The binder covered a long, largely hydrophobic strip of helical surface on the small subunit of exodeoxyribonuclease 7 from Nitrosomonadaceae, with acidic side chains along one edge. Every structure and every effect on binding here came from prediction, so they are presumably reasonable guesses, and none was measured.

The target sequence: MRKKSSSNKEETALHPPPENFETATAELEQIVAGMETGQMSLEDALSAYKRGVELLQYCQNILKNSQQQIKILEADMLKHFSPAEHDAS

The starting binder, a 65-residue minibinder with two helices: MSEEEKKEIRKQIEEVIKELEKTLEELEEALKKAKDPKEKKKIKKFISIYKRVMNVLKKIAKKLQ

Each candidate was built on the best design so far, the baseline, and compared with it. Edits always refer to binder positions.

The first candidate changed I to L at position 9, K to N at position 45 and F to W at position 46. I9 had rested on the target's L46, K45 had paired with its E29, and F46 had sat among its F21, L56, C59, Q60 and L63. Introducing these gave a predicted decline in binding. No reliable pose emerged, so I could only suspect the missing charge or the bulkier ring.

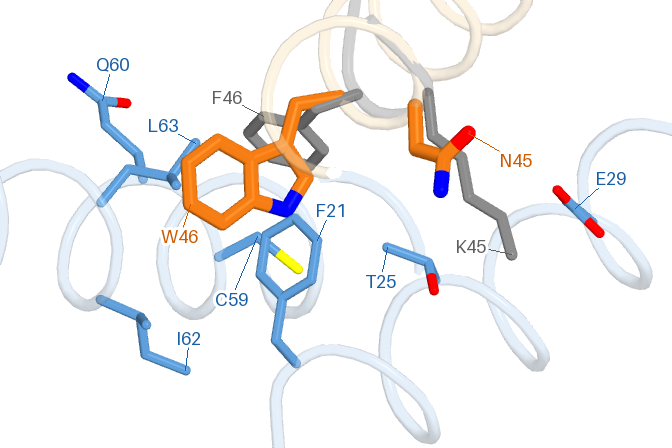
F to W at position 46 and K to N at position 45, overlaid on the earlier pose near target F21, E29 and L63, with old side chains gray, new ones orange and target residues blue. In every panel, a dashed line is a polar contact in that particular model; only those that persist from model to model count as bonds in the text.

Next came V to R at position 56, where valine had lain against the target's M35 and E36. In a word, the prediction was neutral. The binder adopted a different pose, with arginine along the target's T25 and A26 and salt-bridged to its E29, so this said little about how arginine suited the original site.

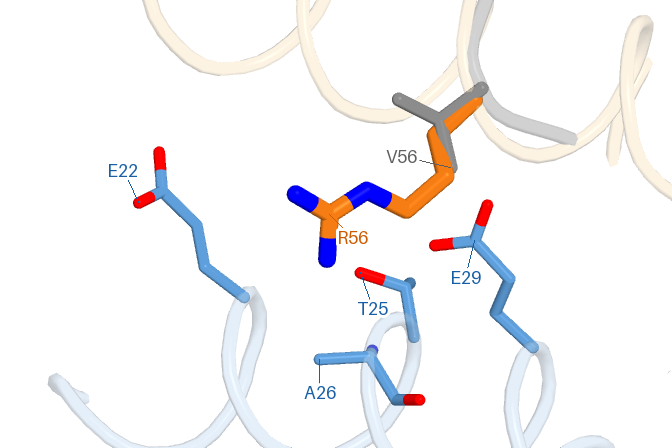
V to R at position 56, with the old binder laid onto the new pose, near target T25, A26 and E29.

Another candidate made K to N at position 42, whose lysine had leaned on the target's F21. The modelled interface was likely as good as the baseline's. Asparagine only grazed that ring, suggesting that the lysine's packing had contributed little.

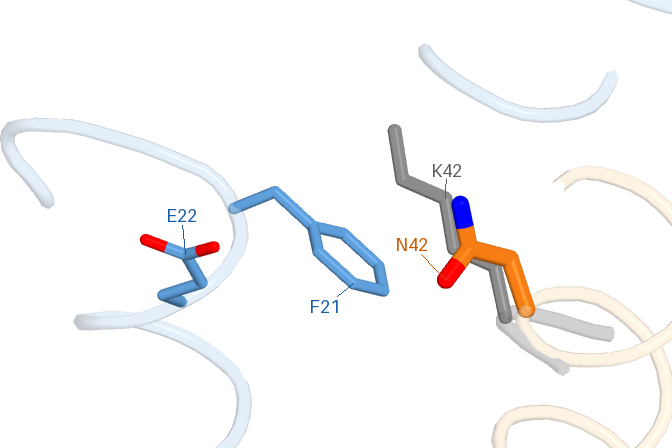
K to N at position 42, beside target F21 and E22.

Then came L to Y at position 57, where leucine had touched the target's Y49. Predicted affinity showed a large improvement, and this became the baseline. Tyrosine packed against the target's M35, Y49 and V53 and hydrogen-bonded to the backbone of the latter two. The binder's Y50 also gained a hydrogen bond to target Q60, and its V53 met target V32. Probably the ring filled space that leucine had left open, while the hydroxyl found polar partners in an otherwise greasy site.

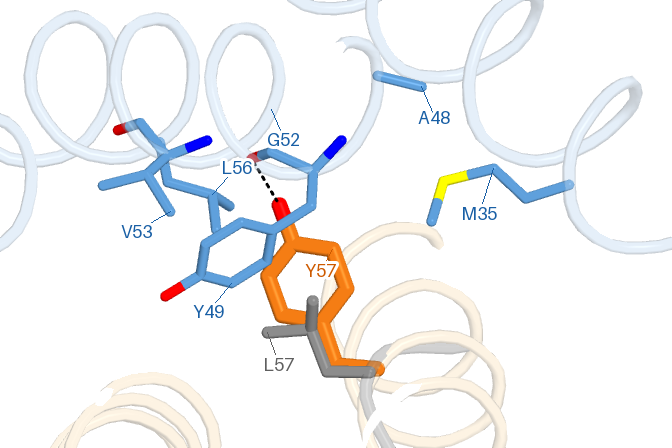
L to Y at position 57, with the old binder laid onto the new pose, near target M35, Y49 and V53.

The following candidate combined L to Q at position 20, K to E at position 42 and F to V at position 46. L20 had contacted the target's L56 and L73, K42 its F21, and F46 the pocket running from its F21 to L63. The bottom line was much poorer predicted binding. Glutamine scarcely reached target L56, glutamate still lay on F21, and valine kept only F21 and L63. Lost hydrophobic packing seemed the likeliest cause, though an acid near the target's E22 may have added to it.

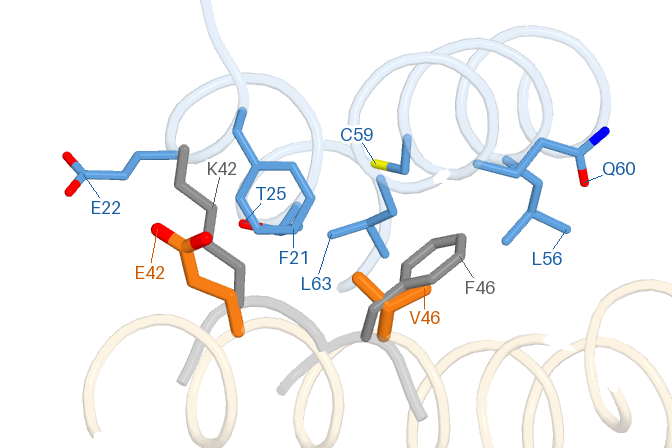
F to V at position 46 and K to E at position 42, near target F21, E22, L56 and L63.

Next were Q to E at position 12, K to E at position 33 and K to R at position 42. Q12 had touched the target's H80 and K42 its F21, while K33 had no lasting partner. Introducing them brought a predicted improvement, and all three were carried forward. E12 hydrogen-bonded to target Y49, E33 stayed clear, and R42 kept target F21 while forming a salt bridge with E22. The binder's K45 also regained its pairing with target E29. Better charge matching along the acidic edge was plausible, but no edit was isolated.

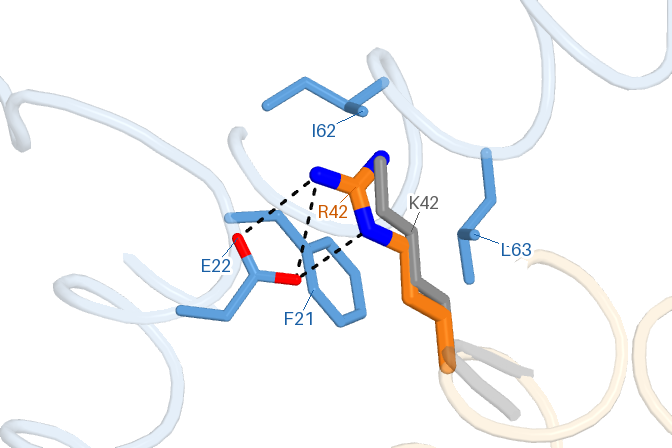
K to R at position 42, near target F21, E22 and L63.

A further candidate made A to L at position 30, F to W at position 46 and I to V at position 49. A30 had brushed the target's Q67, F46 had filled its pocket, and I49 had covered target T25, L28 and E29. Summed up briefly, the prediction was far worse. L30 found no steady partner and V49 kept the same neighbors, but tryptophan touched only target F21 and T25. The binder's E39 also lost its hydrogen bond to target S66. I suspected that the indole was too large to sit where phenylalanine had.

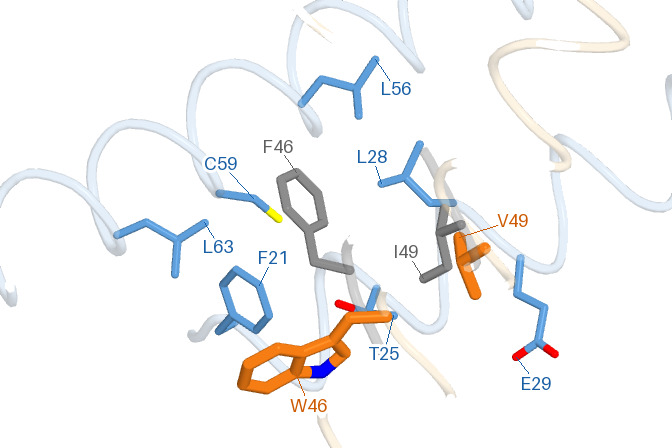
F to W at position 46 and I to V at position 49, near target F21, T25, L28 and L56.

I to F at position 13 altered a residue that had packed against the target's Y49. The modelled interface was likely much weaker than the baseline's. Phenylalanine reached target L46 as well as Y49, and the binder's M1 met target L42, but its I60 came away from target A45. The ring may have wedged the helices apart despite its added contact.

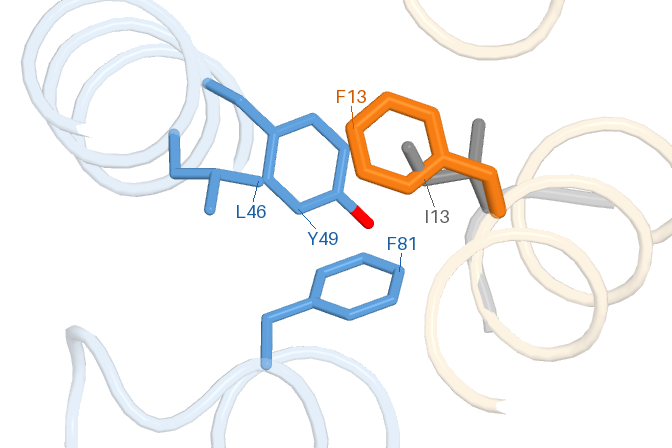
I to F at position 13, with the old binder laid onto the new pose, near target L46, Y49 and F81.

V to L at position 56 returned to the valine over the target's M35 and E36. Predicted affinity declined from the baseline. Leucine added target V32, but the binder's V53 lost that same residue, its Y57 lost target M35, and its K45 lost the salt bridge to target E29. In this pose, the longer side chain apparently crowded out its neighbors.

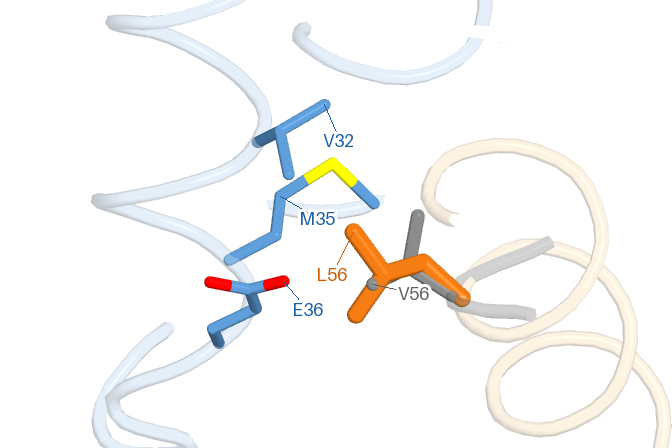
V to L at position 56, near target V32, M35 and E36.

Then came A to Y at position 30, R to V at position 42 and Y to L at position 57. A30 had been at the fringe of target Q67, R42 had engaged target F21 and E22, and Y57 had nestled among target M35, Y49 and V53. The bottom line was a large predicted loss of binding, with no trustworthy pose. Removing the tyrosine was my chief suspect, given its earlier effect alone, although the other edits could have contributed.

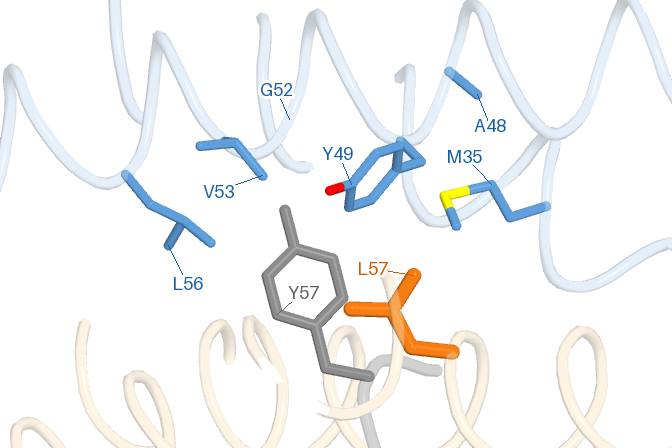
Y to L at position 57, near target M35, Y49 and V53.

The next candidate made V to T at position 16, E to F at position 39 and I to L at position 60. V16 had touched the target's Y49, E39 had hydrogen-bonded to its S66, and I60 had contacted its M35 and A45. With these introduced, predicted binding improved, giving a new baseline. T16 both packed on target Y49 and hydrogen-bonded to it, F39 spread over target L63, S66, Q67 and I70, and L60 settled against target A45, L46 and Y49. The binder's D36 also reached target I70. Broader nonpolar coverage and the new hydrogen bond could each have helped.

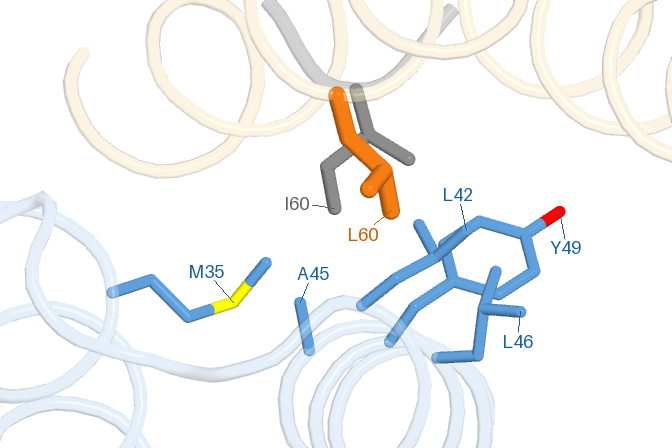
I to L at position 60, near target M35, A45, L46 and Y49.

K to A at position 7, Y to T at position 50 and K to M at position 63 followed. Neither lysine had held a steady contact, while Y50 had lain on the target's L56. In a word, the prediction was better, and all three were kept. A7 remained away from the target and T50 hardly touched L56, but M63 packed on target L42. The binder's R42 gained target L63 and its K45 gained target T25, while a few other contacts lapsed. Methionine's extra hydrophobic cover was a possible explanation, and the ring at position 50 was apparently dispensable.

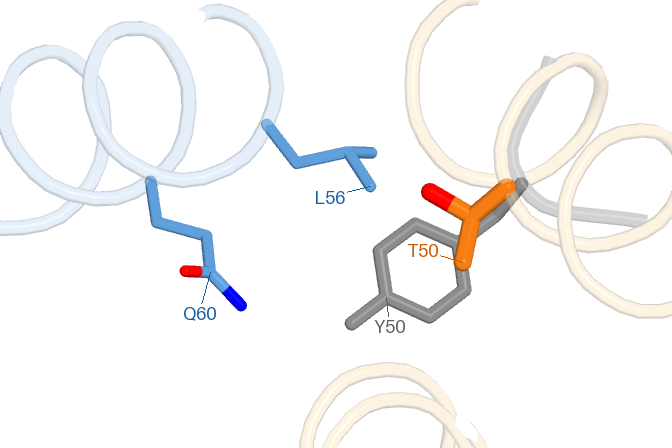
Y to T at position 50, near target L56 and Q60.

L to A at position 27 shortened a side chain that had only skimmed the target's L63. The modelled interface was likely on a par with the baseline's. Alanine made no steady contact, and packing gains and losses elsewhere seemed to cancel, as might happen at a peripheral position.

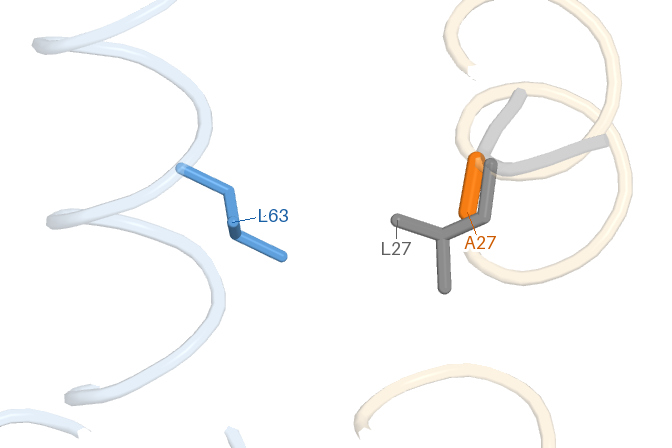
L to A at position 27, beside target L63.

Another candidate joined T to A at position 23, A to E at position 34 and V to L at position 56. T23 had packed against and hydrogen-bonded to target Q60, A34 had been free in the loop, and V56 had touched target M35 and E36. Predicted affinity fell below the baseline's. A23 gave up the hydrogen bond, E34 grazed target I70, and the new leucine again took target V32 as the binder's V53 lost it. Crowding, the missing bond or both could have been responsible.

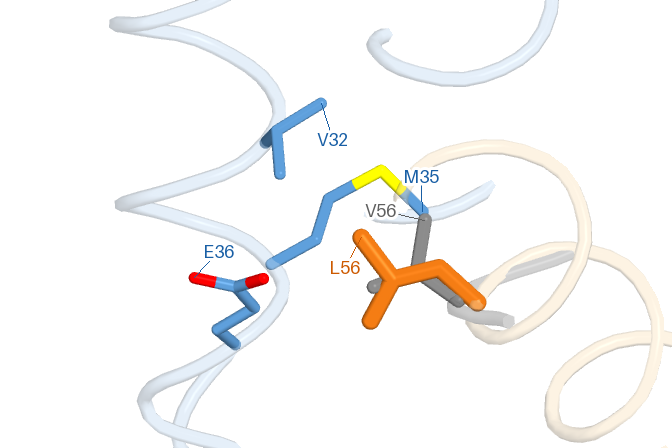
V to L at position 56, shown against target V32, M35 and E36.

Next came E to K at position 25, K to T at position 45 and I to L at position 49. E25 had lacked a stable partner, K45 had engaged target T25 and E29, and I49 had rested on target L28 and E29. The bottom line was no real change in predicted binding. K25 stayed clear, T45 kept only target T25, and L49 added that residue to the isoleucine's contacts. The binder's R52 picked up a salt bridge to target E29, perhaps compensating for the lysine.

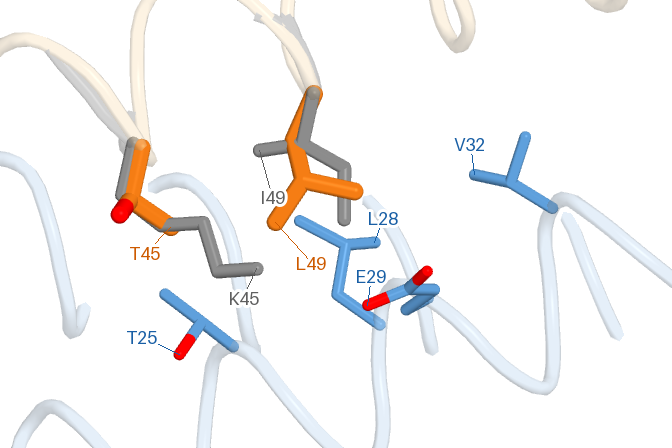
I to L at position 49 and K to T at position 45, near target T25, L28 and E29.

E to P at position 12, R to P at position 42 and L to I at position 64 were tried together. E12 had by then only brushed target Y49, R42 had engaged target F21, E22 and L63, and L64 had touched target L42. Introducing them produced a predicted decline. P12 made a backbone hydrogen bond to target Y49 and I64 kept its partner, but P42 retained only target F21, and the binder's K45 lost target T25 and E29. Both salt bridges were thus gone, and prolines, which lack a backbone amide hydrogen, may also have strained the helices.

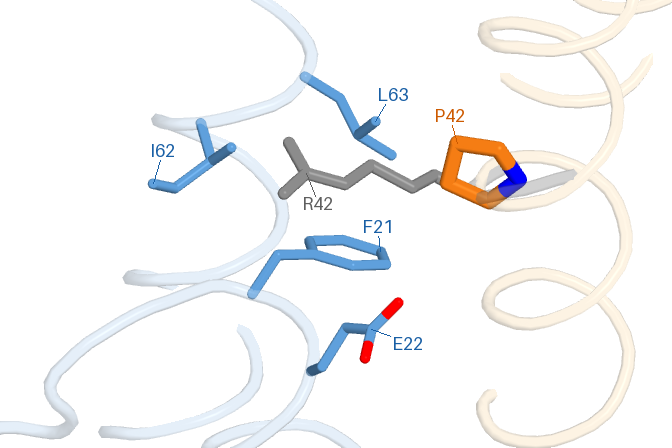
R to P at position 42, near target F21, E22 and L63.

Then came I to Y at position 9, A to E at position 34 and I to L at position 49. I9 had contacted target L46, A34 nothing consistently, and I49 target L28 and E29. In a word, the prediction was neutral. Y9 kept target L46 and hydrogen-bonded to its K50, E34 stayed free, and L49 again added target T25. Contacts were mostly gained, so they did not explain the unchanged outcome.

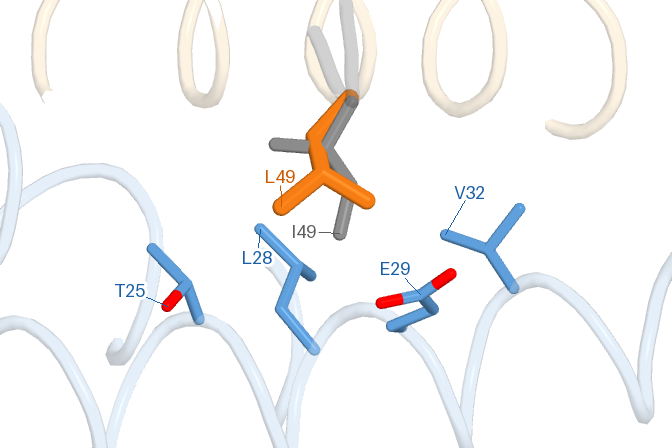
I to L at position 49, near target T25, L28, E29 and V32.

The best design overall was the baseline completed by the edits at positions 7, 50 and 63, which also carried those kept at 12, 16, 33, 39, 42, 57 and 60. It had a confidently modelled interface and was predicted to bind far better than the start.

Its sequence: MSEEEKAEIRKEIEETIKELEKTLEELEEALKEAKDPKFKKRIKKFISITKRVMNVYKKLAKMLQ

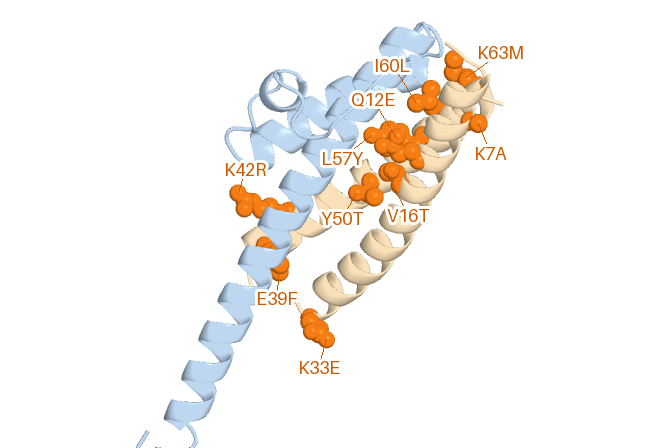
The final complex, with the target pale blue, the binder pale orange and side chains that differ from the start as orange spheres.

For this target, the predictions favored two aromatic anchors on the binder: tyrosine at 57, packing by target M35 and Y49 and bonding to the backbone, and phenylalanine at 46, in the pocket between target F21 and L63. Around them they favored modest aliphatic side chains, with isoleucine at 13, leucine at 20, valine at 56 and isoleucine or leucine at 49. With less certainty, because they arrived in groups, they favored phenylalanine at 39, leucine at 60 and methionine at 63 to cover the ends of the strip. The preferred design also had threonines at 16 and 23 bonding to target Y49 and Q60, and basic residues at 42, 45 and 52 facing target E22, E29 and E36. The predictions argued against added bulk at 13 or leucine at 56 and, from combined edits, against resizing the ring at 46 or putting prolines in the helices.